# Antibody mutations at a helix and loop surface of TusD

This site on TusD, a sulfurtransferase complex subunit from the Alteromonas/Salinimonas group, posed a mixed chemical problem. Phenylalanines and isoleucines lay among glutamates and glutamines, so a binder had to cover nonpolar surface while replacing the water around polar groups.

Target sequence: MATYSVLVTTSPFDSSNARRAISFCTSAIELGDKIQQIFFYQAGVYHANALINPTNDEYNPYFQWCEIHQSAATRLWVCVTAAAKRGIMSKHEAAIAEKTQHNVVFPFEQVGLGEFFTELHQCDRLVQF

Starting antibody Fv: VH: QVQLVQSGAEVKKPGASVKVSCKASGYTPKFFAIHWVRQAPGQGLEWIGYIGINIGLKYYNQKFKNRVTMTRDTSTSTAYMELSRLRSEDTAVYYCARLDFGESDYPYYLSIWGQGTTLTVSS VL: DIQMTQSPSSLSASVGDRVTITCKASQSLSSFSGNYLNWYQQKPGKAPKLLIYAASNLQSGVPSRFSGSGSGTDFTLTISPVQAEDFATYYCQQSTGPPLTFGAGTKLELK

All structures and outcomes here were model predictions, not experimental results. Numbering is sequential along each chain. Antibody residues are marked heavy or light, and unmarked residues belong to the target.

Initially, the backbone of heavy residues 54 to 57 in CDR-H2 hydrogen-bonded to the helical Glu67, while CDR-H3 aromatics lay against Phe106 in a target loop.

## Trial 1: heavy Phe31 to Tyr, heavy Asn54 to Leu

The modeled complex suggested that these mutations tightened binding relative to the start. Heavy Leu54 kept the backbone bond to Glu67 and added packing against Phe63 and Gln64, plausibly suiting a nonpolar side chain. In CDR-H1, heavy Tyr31 retained Phe63 but left Cys66. Neither mutation was isolated, and both entered the running best.

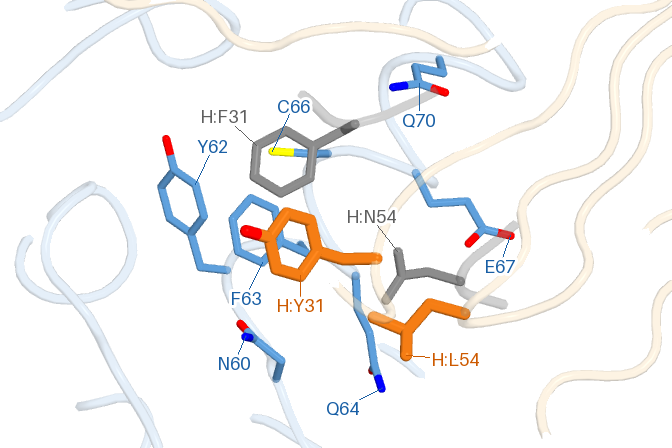
Heavy Asn54 to Leu and Phe31 to Tyr near target Phe63 and Gln64, with old side chains gray, new ones orange and target residues blue. Dashes in these pictures mark polar contacts in a single prediction; some don't hold up in repeat predictions, and the text doesn't count them.

## Trial 2: heavy Phe101 to Tyr, heavy Asp105 to Thr, heavy Pro107 to Thr

Predicted affinity after these CDR-H3 mutations stood below that of the running best. Heavy Asp105 had hydrogen-bonded to His102 and touched Val105, whereas threonine found no steady partner. Heavy Thr107 only grazed Phe106, where proline had packed, and the heavy 101 ring moved from Phe63 to Phe106.

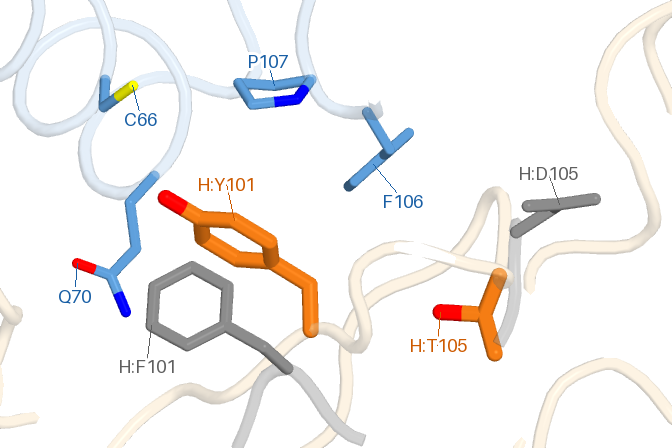
Heavy Phe101 to Tyr and Asp105 to Thr near target Phe106, with the old binder overlaid on the new pose.

## Trial 3: heavy Gly56 to Asn, heavy Asp105 to Met

For this pair, the model expected binding to fall sharply. Heavy positions 56 and 57 both lost their backbone bonds to Glu67, perhaps because the turn needed glycine's flexibility. Heavy Met105 also gave up aspartate's bond to His102.

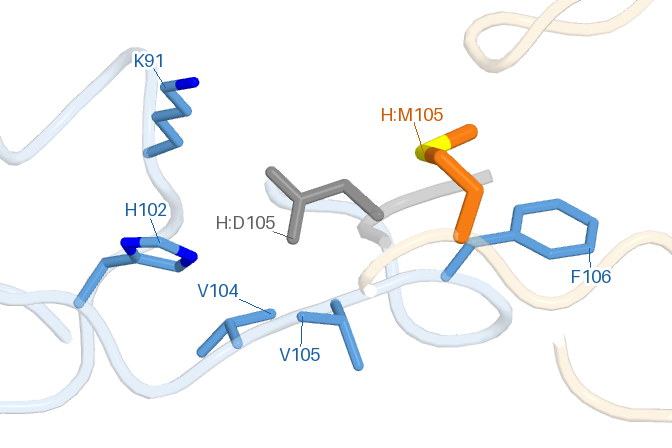
Heavy Asp105 to Met near target His102 and Phe106.

## Trial 4: heavy Asp105 to Thr, heavy Tyr108 to Pro

The computed verdict on these mutations was reduced binding. Heavy Tyr108 had hydrogen-bonded to His69 and the Cys66 backbone and rested against Gln70 and Phe106, while proline made no lasting contact. The His102 bond disappeared too, and the pose shifted.

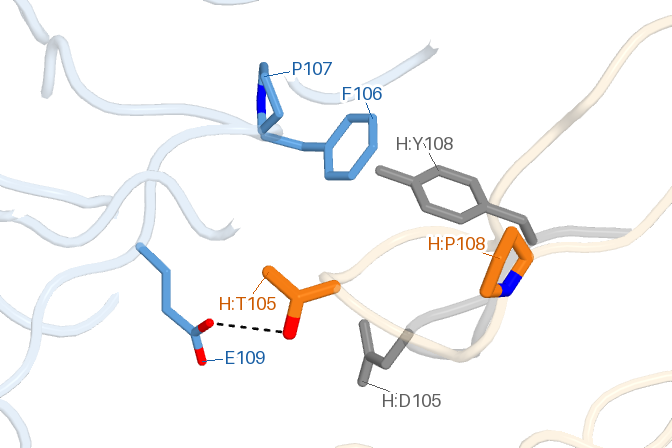
Heavy Tyr108 to Pro and Asp105 to Thr near target Phe106, with the old binder overlaid on the new pose.

## Trial 5: heavy Ile53 to Phe, heavy Asp100 to Glu, heavy Tyr108 to Ser

This variant's predicted grip tightened, and it became the running best. Heavy Ser108 surrendered tyrosine's bonds, heavy 53 still only brushed Glu67, and heavy 100 stayed out of contact, so local contacts did not explain the gain. Elsewhere, heavy Tyr31 gained a hydrogen bond to Asn60, light Phe32 reached Val111, and the light Ser33 backbone bonded to Glu109. The mutations together may have let CDR-L1 settle against that target strand.

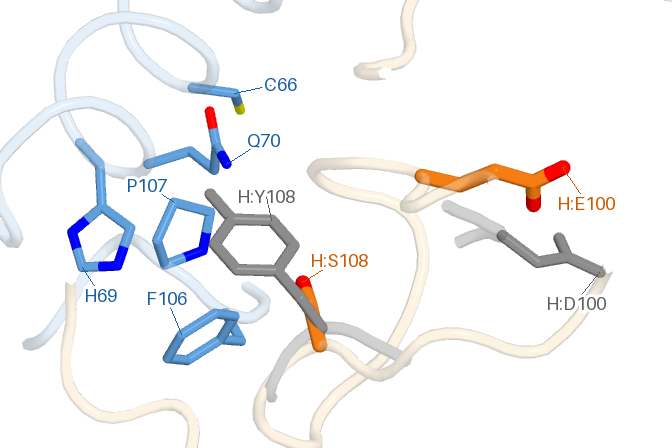
Heavy Tyr108 to Ser and Asp100 to Glu near target His69 and Phe106.

## Trial 6: heavy Phe32 to Asn, heavy Gly52 to Thr

The modeled complex suggested that this pair greatly loosened binding. Both positions, previously making little or no contact, gained hydrogen bonds to Glu67. However, the pose shifted and heavy Gly56 and heavy Leu57 lost theirs, suggesting that the new partners disrupted a better arrangement around the carboxylate.

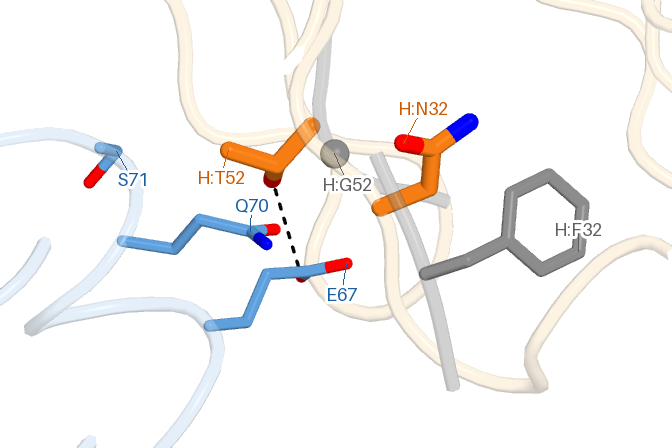
Heavy Gly52 to Thr and Phe32 to Asn near target Glu67.

## Trial 7: heavy Tyr50 to His, heavy Leu57 to Tyr, light Phe32 to Val

Modeled affinity after these mutations stood below that of the running best. The shorter heavy His50 lost the bond to the Ser71 backbone. Heavy Tyr57 traded leucine's packing against Glu30, Glu67 and Ile68 for Ile29, and light Val32 no longer reached Val111. Any of these could have mattered.

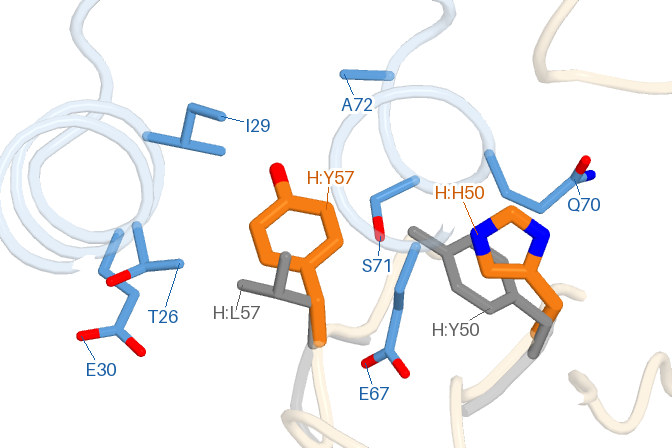
Heavy Leu57 to Tyr and Tyr50 to His near target Ile29 and Ser71.

## Trial 8: heavy Gly102 to Asp, light Asn57 to Thr

Here the model expected binding to fall steeply. Heavy Asp102 lost glycine's backbone bond to Tyr62, and the backbone pairing of heavy Ser104 with Phe106 broke. Light 57 in CDR-L2 had no steady contact either way, making a disturbed CDR-H3 the likelier cause.

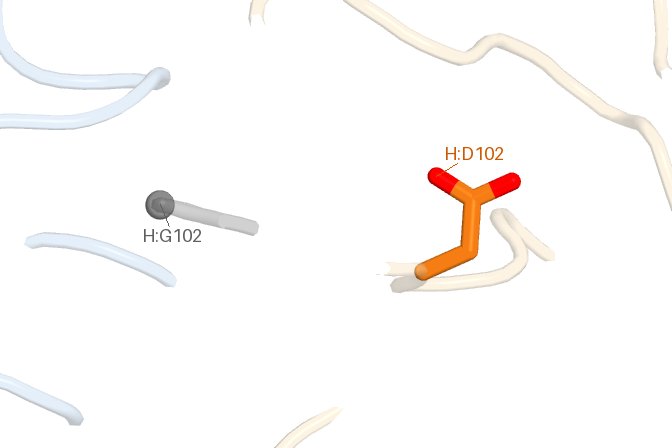
Heavy Gly102 to Asp, with the old binder overlaid on the new pose and no target residue close enough to draw.

## Trial 9: heavy Lys30 to Thr, heavy Leu54 to Ile, heavy Asp105 to Thr

The predicted verdict on this trio was greatly reduced binding. Heavy Ile54 preserved leucine's contacts. The threonines removed the heavy Lys30 salt bridge to Glu58 and the heavy Asp105 bond to His102, so the lost charges were the stronger suspects.

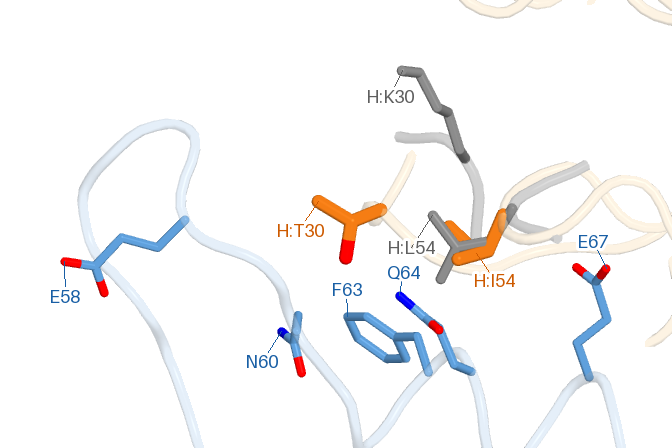
Heavy Leu54 to Ile and Lys30 to Thr near target Glu58 and Phe63.

## Trial 10: heavy Tyr31 to Thr, heavy Tyr59 to Asn, heavy Phe101 to Gln

This variant's modeled grip neither tightened nor loosened appreciably, and the running best stayed. Heavy Thr31 kept Phe63 but lost Asn60. Heavy Asn59 gained a bond to the Ser71 backbone as heavy Tyr50 lost its own. Heavy Gln101 retained phenylalanine's packing against Cys66 and Gln70, though not Glu67, suggesting that a ring was dispensable there.

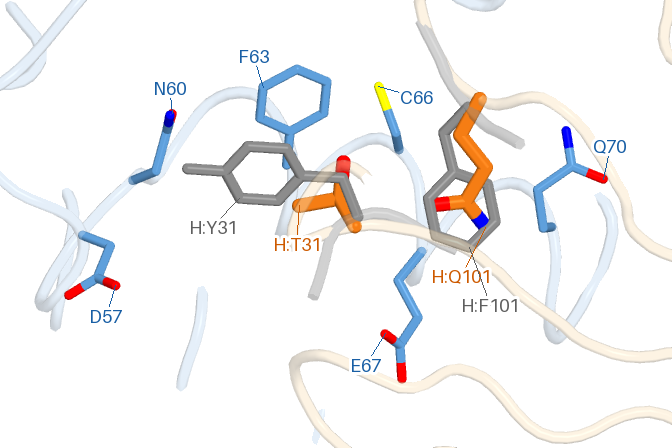
Heavy Phe101 to Gln and Tyr31 to Thr near target Phe63 and Gln70.

## Trial 11: heavy Phe101 to Thr, light Gly97 to Asn

The modeled complex suggested much looser binding with these mutations. Heavy Thr101 merely skimmed Gln70 and Phe106, probably too short to cover the helix as phenylalanine had, and heavy Gly102 lost Tyr62. Light 97 in CDR-L3 remained marginal against Ala73.

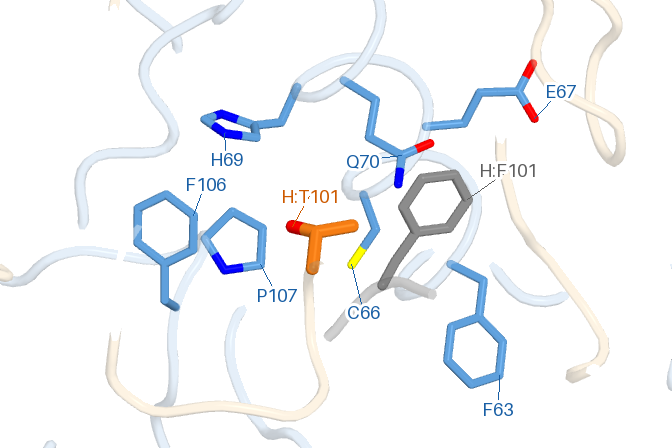
Heavy Phe101 to Thr near target Cys66, Gln70 and Phe106.

## Trial 12: heavy Gly52 to Thr, heavy Asp105 to Thr

Computed affinity after this pair stood below that of the running best. Heavy Thr52 again bonded to Glu67 while the pose shifted and heavy Gly56 and heavy Leu57 let go. Heavy Thr105 lost the His102 bond.

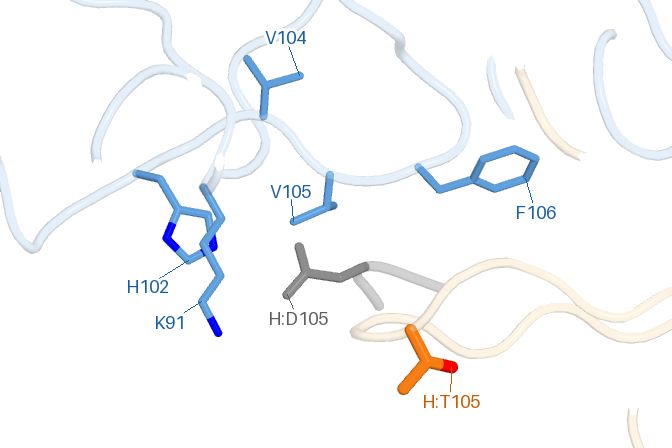
Heavy Asp105 to Thr near target His102 and Phe106.

## Trial 13: heavy Gly102 to Asp, heavy Ser104 to Glu, light Phe32 to Tyr

For these mutations, the model expected a large fall in binding. Both new carboxylates lacked steady contacts, and the backbone bonds to Tyr62 and Phe106 vanished, possibly through loop distortion or charge repulsion. Light Tyr32 kept Val111 and exchanged Glu109 packing for a hydrogen bond to Glu115.

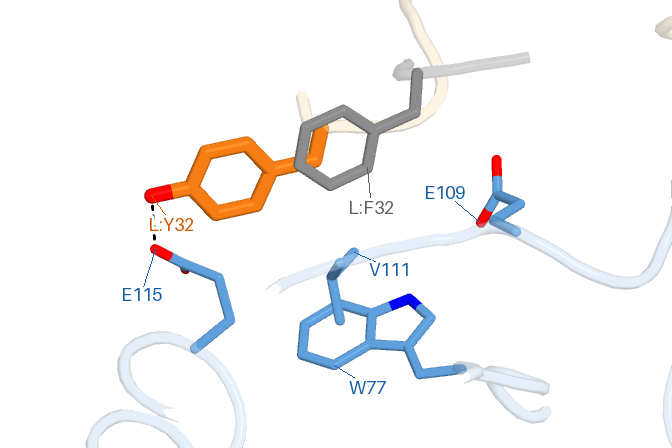
Light Phe32 to Tyr near target Val111 and Glu115.

## Trial 14: heavy Asp105 to Thr, light Gly34 to Thr

The model's verdict on this pair was markedly reduced binding. The heavy 105 bond to His102 disappeared, as did the heavy Gly102 bond to Tyr62. Light 34 had no steady contact before or after, but neighboring light Ser33 left Phe106, so either loop could have been responsible.

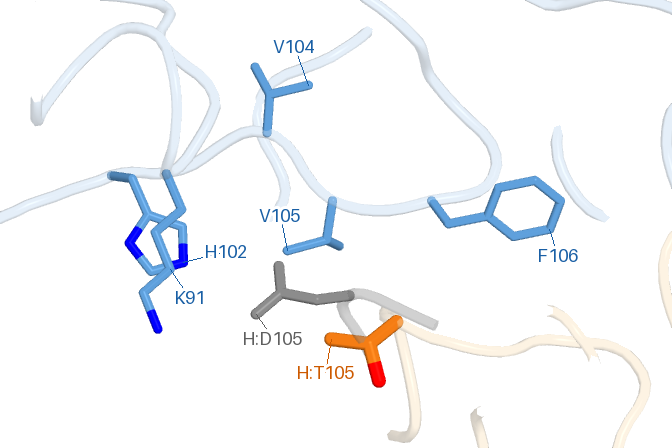
Heavy Asp105 to Thr near target His102 and Val105.

## Trial 15: heavy Gly52 to Thr, heavy Gly102 to Asp

This variant's predicted grip loosened greatly. Heavy Thr52 engaged Glu67 in a shifted pose, with the same CDR-H2 backbone losses as before, and heavy Asp102 lost Tyr62. Both positions may have lacked room for these side chains.

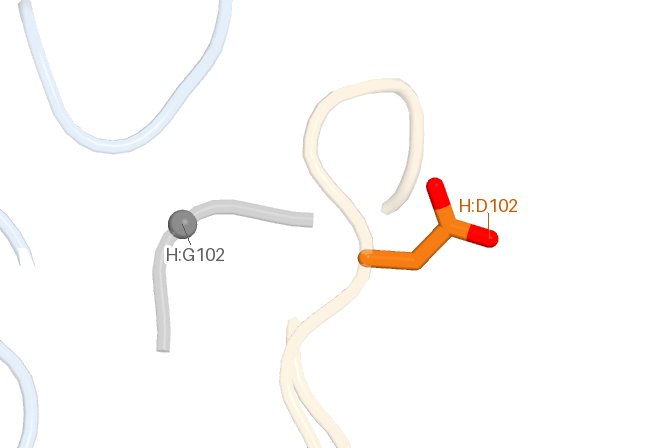
Heavy Gly102 to Asp, with the old binder overlaid on the new pose and no target residue within drawing range.

## Trial 16: heavy Tyr31 to Phe, heavy Leu54 to Met, heavy Ser104 to Asp

The modeled complex suggested that this trio loosened binding substantially. Without its hydroxyl, heavy 31 lost Asn60, while heavy Met54 left Gln64. Heavy Asp104 gave up the backbone pairing with Phe106, touched Lys91 and replaced heavy Asp105 as the partner of His102, perhaps pulling CDR-H3 out of register.

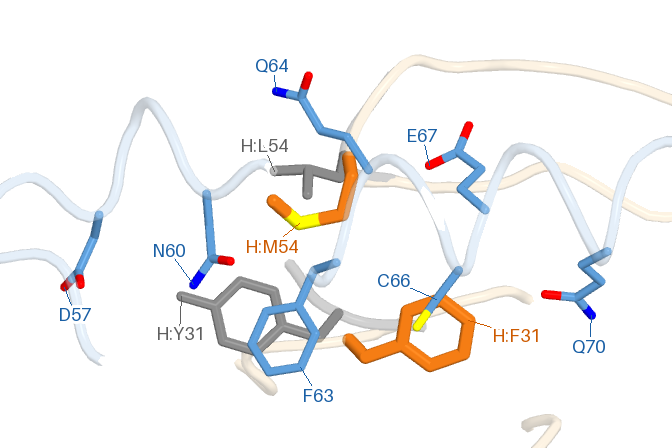
Heavy Leu54 to Met and Tyr31 to Phe near target Asn60 and Phe63.

## Trial 17: heavy Phe101 to Thr, light Asn57 to Thr

Predicted affinity after these mutations stood far below that of the running best. Heavy Thr101 kept Gln70 but lost Cys66 and Glu67, and the CDR-H3 bonds to Tyr62 and His102 broke. Light 57 again had no steady contact, which pointed toward the heavy mutation without isolating it.

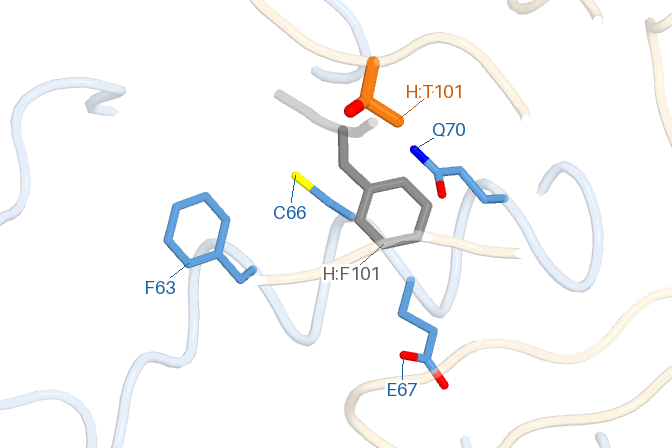
Heavy Phe101 to Thr near target Cys66, Glu67 and Gln70.

## The mutations carried forward

The best design came from trial 5 and was predicted to bind far better than the start, with a confidently modeled interface. Its mutations were all on the heavy chain: Phe31 to Tyr, Ile53 to Phe, Asn54 to Leu, Asp100 to Glu and Tyr108 to Ser.

Final sequence: VH: QVQLVQSGAEVKKPGASVKVSCKASGYTPKYFAIHWVRQAPGQGLEWIGYIGFLIGLKYYNQKFKNRVTMTRDTSTSTAYMELSRLRSEDTAVYYCARLEFGESDYPSYLSIWGQGTTLTVSS VL: DIQMTQSPSSLSASVGDRVTITCKASQSLSSFSGNYLNWYQQKPGKAPKLLIYAASNLQSGVPSRFSGSGSGTDFTLTISPVQAEDFATYYCQQSTGPPLTFGAGTKLELK

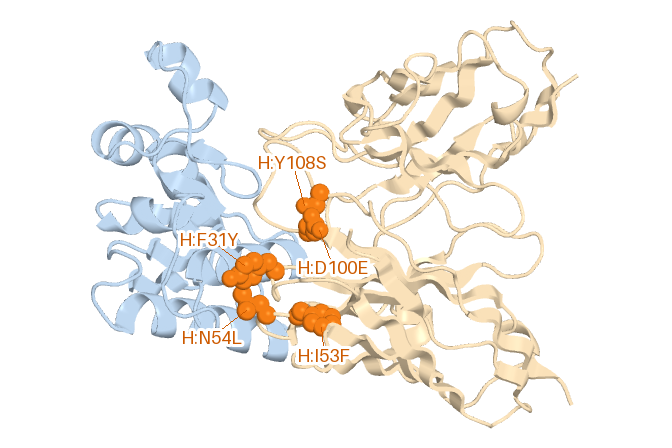
The final complex, with the target pale blue, the binder pale orange and mutated side chains as orange spheres.

## What the predictions favored

Because mutations always came in groups, these preferences remained inferences. On the helix, the predictions favored a CDR-H2 backbone wrapped around Glu67, with glycine at heavy 52 and 56 and aliphatic side chains at heavy 54, 55 and 57. They also favored enough reach at heavy 101 to cover Cys66 and Gln70, lysine at heavy 30 for Glu58, and packing from heavy 31 against Phe63.

Beside the helix, they favored heavy Gly102 and heavy Ser104 for backbone bonds, heavy Asp105 for His102, and light Phe32 and light Ser33 against Val111 and Glu109. The ring at heavy 108 was dispensable despite its many contacts.

The predictions disfavored variants with threonine at heavy 52, 101 or 105, or carboxylates at heavy 102 or 104. New side-chain hydrogen bonds repeatedly failed to compensate when the backbone bonds of CDR-H2 or CDR-H3 were lost.